Client: The target is a Janus/Ocnus family protein from Strongyloidea: MPLADVPDVDIDPSGTFKYILIKCTDNSTKEEKHIVRGYYKCHFHADVLKVAREAVGSAFKLKCVGGGRIKHDNAAKDILVYGYSQV

The starting antibody Fv is: VH: QVQLVQSGAEMKKPGSSVKVSCKASGGDFDAYEIDWVRQAPGQGLEWMGGILTDSGTAKYAEKFQGRLTITADRATNTAYMELSSLRFEDTAIYYCAREGDEPFSDSIYAYWGQGTLVTVSS VL: DIVMTQSPLSLPVTPGEPASISCRSNQSLVDFMGRNSLNWYLQRPGQSPQVLIYFASKRYPGVPDRFSGSGSGTDFTLKISRVEAEDVGVYYCMQGLEPPFTFGPGTKVDIK

Modelled complex:
């Protein structure tokens, strides 16, 4: 799977939840992009990374470089980002 | 500005249950972990479990699995713990605590309730 | 479970003198971001715990600069450069790396 096929944003469609900003590196080509992941049921930001690794697969190296909280209402197309921090 | 206010002290008999409330005000409730930590008389601090308030997903220390239930009510910004089958050893001060706003260490307890004394005696 | 130990368990101090508290874990506390997931709390008599230090060395906002934390991996230290009367209480270290989150046994700091 090429890097371009890894979704740039994969966040749950509604709710208030933790998210992370990830540097995604293709292990073979060394190309990189930033992706956003956020999942409603994750207690910790570390859990979000675990879920993202399972979904993206071992062809890519994932490094968490930021995160915070999202309030998402996909039906209303509303997103509020808060509690943000970048490393 | 975040404040956690807990329900009052409880006197209970062995084998009964207790439910303690923790009302949050002055900040965001959703997507913050609220955890429960207890302290037996003259003893240290013991993590019991916690809840992710928006999803209502709870996590428990194994020693409490089966008799501890943690819930949240988003309409009132209140978390609850219920401990059943009470024993003398469950006599303790029960604290709720909310994680801080700092990401990536979701276990930083920046805000604490005042504590609720639960006494288990015959 | 991650086991946390502290020494000393009791620390009588004279106001104005330095104090030092050691905390040790039985496994590394380095998290997925490379940070040390070790926090310090103070519980003053009759009060709830309050956070002093997070990520081993970061002072929580409003905490006086006489408190400092250091260490990495499994070995950590809390220092009070000049103890004041209000610093009396029990100091707990806590690992925040993985559930069940665990506290050290506490170090009781008292004025001599």
């Amino acid at each position: 799977m090429p890097l371009a096929d890894v979704p740039d944003v994969d966040i749950d469609p509604s709710g208030t939840f933790k998210y992370i900003l990830i540097k995604c590196t293709d292990n073979s080509t060394k190309e990189e992009k930033h992706i956003v992941r956020g999942y409603y049921k994750c207690h910790f930001h570390a859990d979000v990374l675990k879920v993202a690794r399972e979904a993206v697969g071992s062809a890519f190296k994932l490094k968490c470089v930021g995160g915070g909280r999202i309030k998402h209402d996909n039906a209303a197309k509303d997103i509020l980002v808060y509690g943000y921090s970048q490393v | 500005q975040v404040q956690l206010v807990q329900s009052g002290a409880e006197m209970k008999k062995p084998g009964s249950s207790v439910k303690v409330s923790c009302k949050a005000s002055g900040g965001d409730f959703d997507a913050y972990e609220i955890d429960w930590v207890r302290q037996a008389p003259g003893q240290g601090l013991e993590w019991m479990g916690g809840i992710l308030t928006d999803s209502g997903t709870a996590k428990y220390a194994e020693k409490f699995q089966g008799r501890l239930t943690i819930t949240a009510d988003r309409a009132t910004n209140t978390a609850y713990m219920e401990l059943s089958s009470l024993r003398f050893e469950d006599t303790a001060i029960y604290y709720c605590a909310r994680e801080g706003d700092e990401p990536f260490s979701d276990s930083i307890y920046a805000y604490w309730g005042q504590g609720t004394l639960v006494t288990v005696s015959s | 479970d991650i086991v946390m130990t502290q020494s000393p368990l009791s620390l009588p101090v004279t106001p104005g003198e330095p104090a030092s508290i050691s905390c040790r874990s039985n496994q590394s506390l380095v998290d997925f971001m490379g940070r040390n997931s070790l926090n310090w709390y103070l519980q003053r008599p009759g009060q709830s715990p309050q956070v002093l230090i997070y990520f081993a060395s970061k002072r929580y906002p409003g905490v006086p600069d006489r408190f400092s934390g250091s260490g990495s991996g499994t070995d950590f230290t809390l220092k009070i450069s000049r103890v004041e009367a209000e610093d009396v209480g029990v100091y707990y270290c806590m690992q925040g790396l993985e559930p069940p989150f665990t506290f050290g046994p506490g170090t009781k700091v008292d004025i001599k």

Consultant: All structures and binding effects here are predictions from modelled interfaces, not measurements.

Client: Numbering each chain sequentially, with H: for heavy, L: for light and no prefix for the target, what does H:E33→Y + H:F104→L do?

Consultant: H:E33 hydrogen-bonds to H43, and H:F104 lies against H45, C64, G66, G67 and S85. Predicted binding is weaker. Tyrosine still bonds to H43 and adds F44, but leucine gives up C64 and S85. That lost coverage may matter, though either mutation could be responsible.

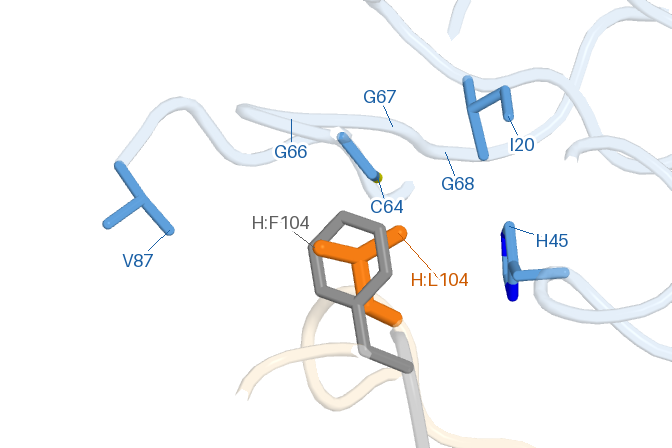
H:F104→L near H45, C64 and G66, with the old side chain gray, the new one orange and target residues blue. These views use one predicted model apiece and draw its polar contacts as dashes; the discussion ignores those that don't recur across predictions.

Client: What about H:E33→Y + L:P99→E?

Consultant: Besides the H43 partner, this replaces a proline touching F44. The mutant has reduced predicted binding. Neither new residue can be placed reliably, so contacts cannot explain why.

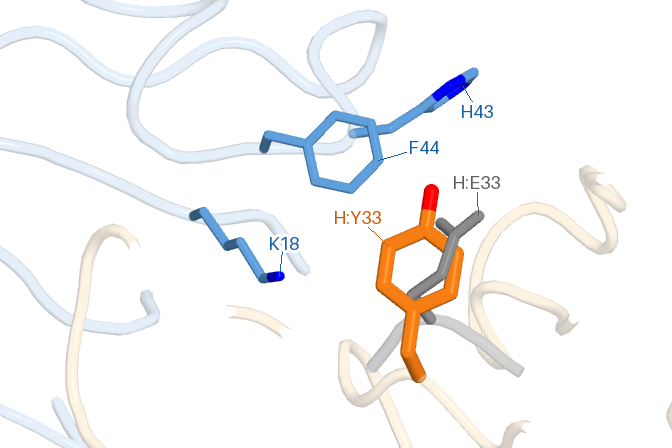
H:E33→Y beside K18, H43 and F44.

Client: And H:Y32→F + H:G100→A?

Consultant: H:Y32 rests against R69, which H:G100 only grazes. Predicted binding improves, making this the parent sequence. Phenylalanine keeps the R69 contact, suggesting the hydroxyl is dispensable, while alanine has no lasting partner. Elsewhere, H:E33 gains F44 and H:P103 gains H45, although H:D106 loses its salt bridge to K18. Neither mutation can be credited alone.

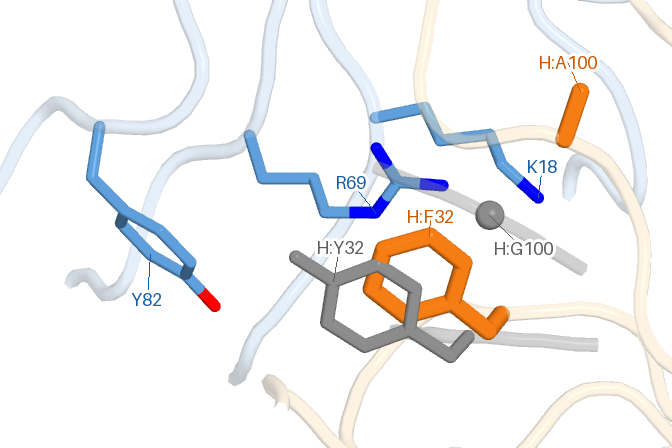
H:Y32→F + H:G100→A near K18, R69 and Y82.

Client: How does H:S55→Y fare?

Consultant: The serine touches Y40, and replacing it weakens predicted binding. Tyrosine reaches both Y40 and K41, but H:T57 loses its packing against H43, as does H:D106 against H45. The larger ring may gain its contact at their expense in this sequence.

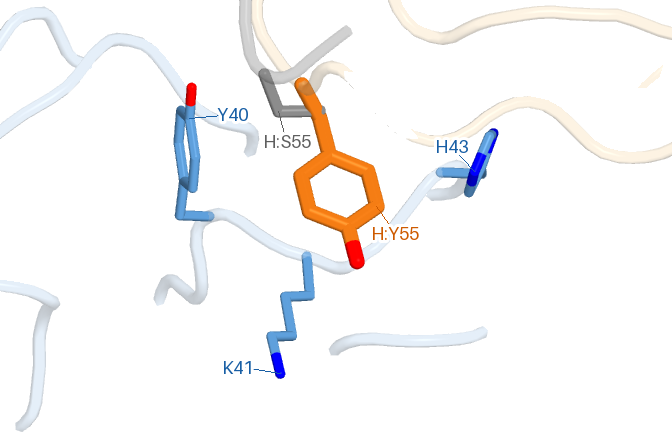
H:S55→Y beside Y40, K41 and H43.

Client: What if it comes as H:S55→Y + H:A100→G + H:S107→G?

Consultant: Of these, only H:S55 has a steady partner, Y40. Predicted binding is stronger, and all three mutations enter the parent sequence. Tyrosine again spans Y40 and K41, the restored H:G100 grazes R69, and H:G107 has no regular contact. H:P103 now meets G83 and Y84. Since tyrosine alone was unfavorable, the glycines may let CDR-H3 adjust enough to accommodate it.

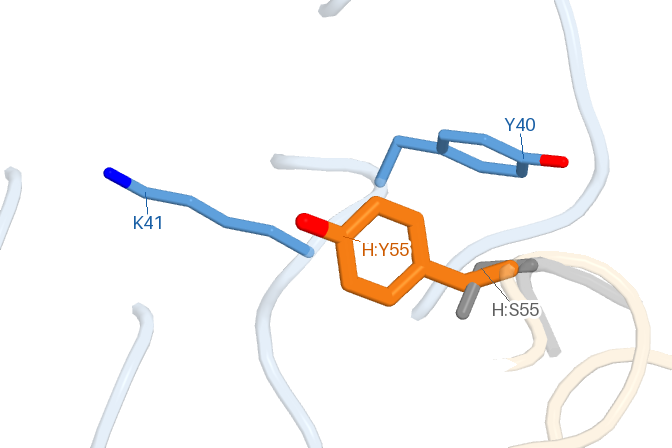
H:S55→Y beside Y40 and K41.

Client: What happens with H:T53→P + H:Y55→N + L:S37→E?

Consultant: H:Y55 covers Y40 and K41, while the other two make no consistent contact. Predicted binding is greatly reduced. Asparagine hydrogen-bonds to the backbone of Y40 but loses K41, and CDR-H1 loses contacts with T16 and F17. Proline might distort CDR-H2, though its effect is not isolated.

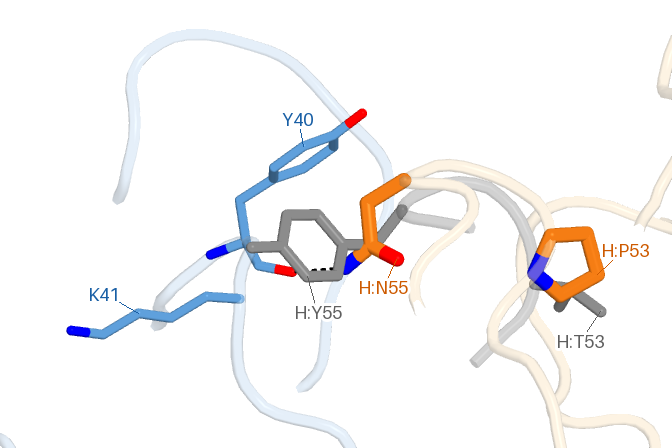
H:T53→P + H:Y55→N near Y40 and K41.

Client: And H:T57→S?

Consultant: Threonine hydrogen-bonds to H43 through its own backbone. Serine gives stronger predicted binding and joins the parent sequence. Its side chain now makes the H43 bond, while H:L52 gains K41 and the backbone of H:P103 bonds to H45. Removing the methyl group probably lets the hydroxyl turn toward the histidine.

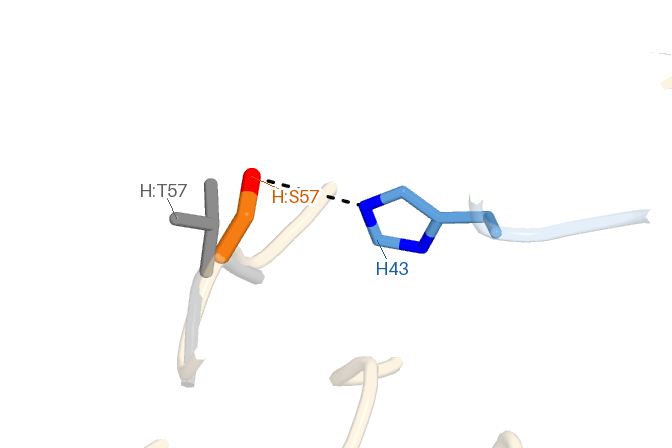
H:T57→S beside H43.

Client: What does H:L52→P do?

Consultant: Leucine lies along K41, C42 and H43. Predicted binding becomes far weaker. Proline retains only H43, and CDR-H1 trades contacts at T16 and F17 for ones at K71 and Y82. A short side chain that also constrains the backbone may shift how the antibody sits.

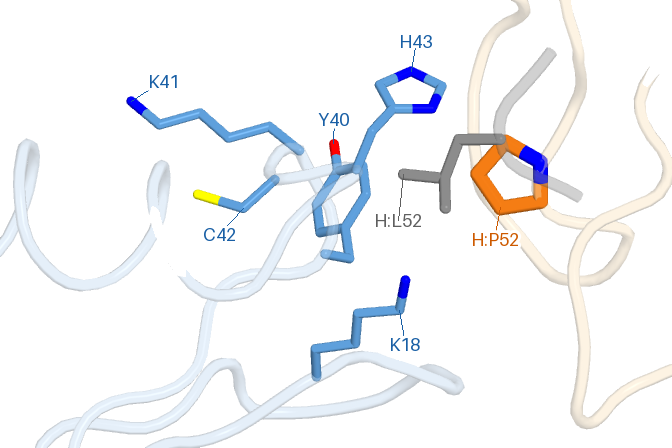
H:L52→P near K41, C42 and H43.

Client: How about its neighbor, H:I51→S?

Consultant: This isoleucine only brushes H43. There is a large reduction in predicted binding. Serine brushes H43 too, so direct contact does not explain it, but CDR-H1 again loses contacts with T16 and F17. Isoleucine may support the loops from within, which a small polar residue would do poorly.

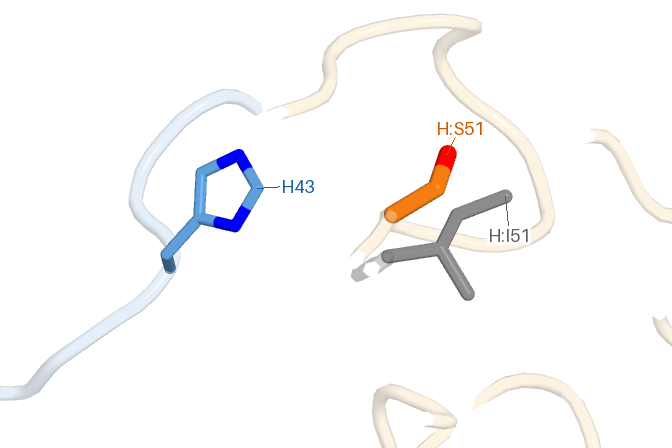
H:I51→S near H43.

Client: In the light chain, what about L:F101→M?

Consultant: The phenylalanine sits against F44. Predicted binding is essentially unchanged, and the parent sequence stays as it is. Methionine also touches F44, suggesting that a hydrophobic side chain can serve here without a ring.

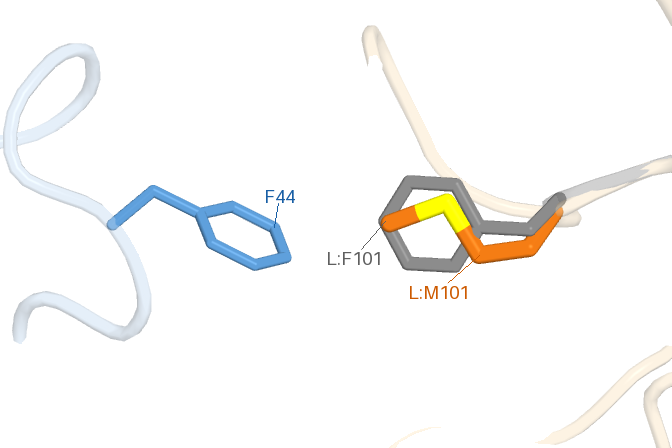
L:F101→M beside F44.

Client: And H:E102→G + L:Y60→A?

Consultant: H:E102 scarcely reaches R69, and L:Y60 has no stable target contact. Predicted binding is improved, so both mutations are carried forward. The new residues add no contacts, and H:F104 loses G67, leaving the gain unexplained by the interface. Extra freedom in CDR-H3 is one possibility, but the two effects cannot be separated.

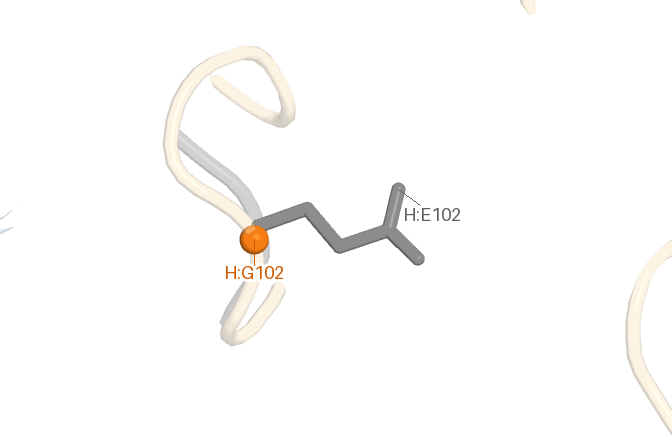
H:E102→G, with no target residue close enough to show.

Client: What comes of H:L52→M?

Consultant: Leucine currently touches K41 and H43. With methionine, predicted binding is weaker. It keeps H43 but exchanges K41 for K18, while H:D54 loses contacts with Y40 and H:S57 bonds to H43 by its backbone instead of its side chain. Taken with the proline result, this suggests that leucine's branched shape matters beyond hydrophobicity.

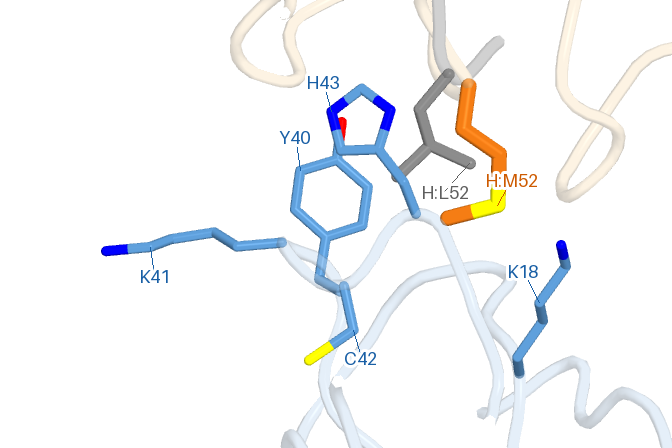
H:L52→M near K18, K41 and H43.

Client: How does H:F32→N compare?

Consultant: The ring rests against R69, and the mutation reduces predicted binding. Asparagine hydrogen-bonds to R69 instead, and H:E33 loses its packing against H43. A broad aromatic face probably suits this arginine better than a polar bond that must compete with water.

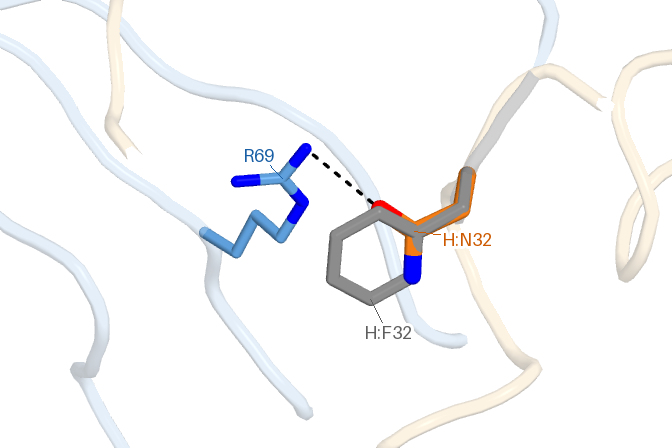
H:F32→N beside R69.

Client: What about H:L52→P + H:Y55→S?

Consultant: Together the old residues cover Y40, K41 and H43. Predicted binding is much weaker. Proline touches only H43, serine hardly reaches Y40, and the side-chain hydrogen bonds of H:D54 and H:S57 disappear. Proline was already very unfavorable alone, so it may account for much of this.

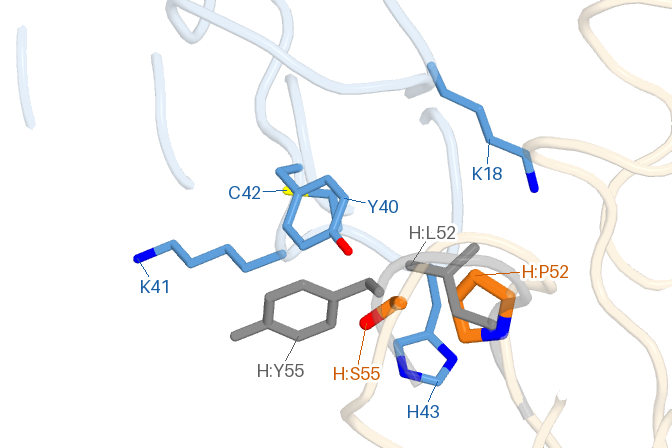
H:L52→P + H:Y55→S near Y40, K41 and H43.

Client: And H:F32→I + H:K59→P + H:F104→W?

Consultant: H:F32 contacts R69, H:K59 contacts H43, and H:F104 lies over C64 and G66. The combination sharply reduces predicted binding. Isoleucine only skims K18 and R69, proline loses H43, and tryptophan keeps C64 but swaps G66 for V87. Disturbing all three heavy-chain loops may be the cause, with no single mutation clearly to blame.

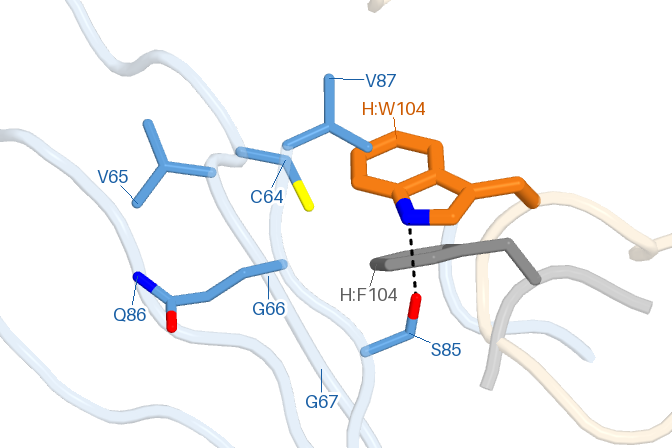
H:F104→W near C64, G66 and V87.

Client: What does H:E33→D + H:S57→G do?

Consultant: Both old side chains hydrogen-bond to H43, and H:E33 also leans against H43 and F44. This mutant shows far weaker predicted binding. Aspartate keeps the bond and gains a salt bridge to K18 but loses the packing, while glycine has no hydroxyl to offer. H:D54 also loses contacts with Y40. Shortening both residues probably loosens the fit around H43.

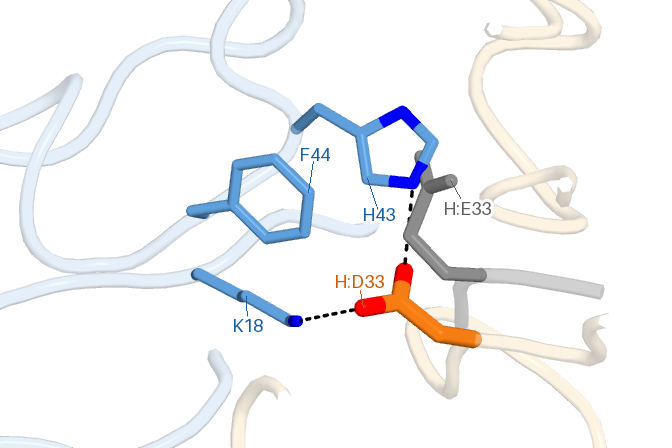
H:E33→D beside K18, H43 and F44.

Client: How about H:F32→E + H:A58→T + H:D106→V?

Consultant: H:F32 meets R69, and H:A58 grazes H43. H:D106 touches F44 and hydrogen-bonds to both the backbone and side chain of H45. Predicted binding is greatly reduced. Valine keeps only F44, and threonine still just grazes H43. Glutamate forms a salt bridge with R69, but H:E99 loses its own. The missing H45 bonds and the rearrangement around R69 could both contribute.

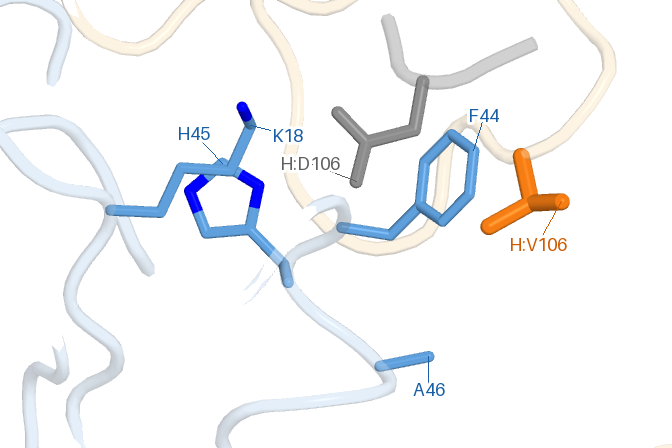
H:D106→V near K18, F44 and H45.

Client: Which design is best overall?

Consultant: The one carrying H:Y32→F + H:S55→Y + H:T57→S + H:E102→G + H:S107→G + L:Y60→A. Its predicted binding is far stronger than that of the start, and its interface is modelled with confidence.

Its sequence is: VH: QVQLVQSGAEMKKPGSSVKVSCKASGGDFDAFEIDWVRQAPGQGLEWMGGILTDYGSAKYAEKFQGRLTITADRATNTAYMELSSLRFEDTAIYYCAREGDGPFSDGIYAYWGQGTLVTVSS VL: DIVMTQSPLSLPVTPGEPASISCRSNQSLVDFMGRNSLNWYLQRPGQSPQVLIYFASKRAPGVPDRFSGSGSGTDFTLKISRVEAEDVGVYYCMQGLEPPFTFGPGTKVDIK

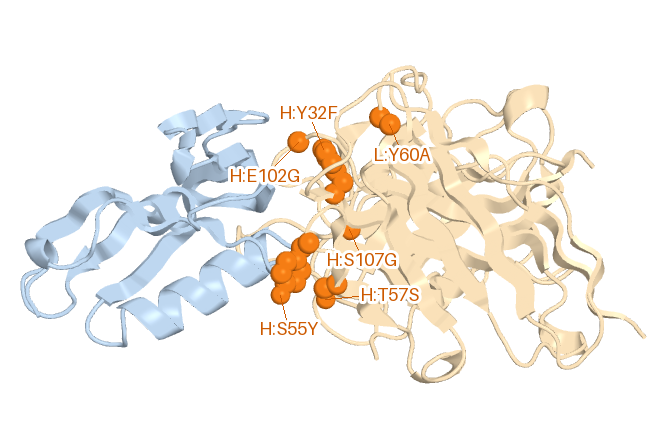
The final complex, with the target pale blue, the binder pale orange and side chains that differ from the start as orange spheres.

Client: So what does this target want from a binder?

Consultant: The predictions favor a close fit around the target loop from Y40 to F44. That means leucine at H:52, glutamate at H:33 and serine at H:57 around H43, with H:D54 bonding to Y40. Tyrosine at H:55 reaches K41 but is favored only alongside the CDR-H3 glycines. F44 takes hydrophobic partners, L:P99 and either phenylalanine or methionine at L:101.

R69 appears to prefer an aromatic ring at H:32, with H:E99 pairing with both it and K18. H45 hydrogen-bonds with H:D106 and the backbone of H:P103, while H:F104 and L:F32 cover the surface around C64.

The predictions argue against prolines in CDR-H2, a small polar residue at H:51, and trading packing for a new hydrogen bond or salt bridge. Resizing H:E33 or H:F104 also looks unfavorable, though that evidence comes only from combined mutations.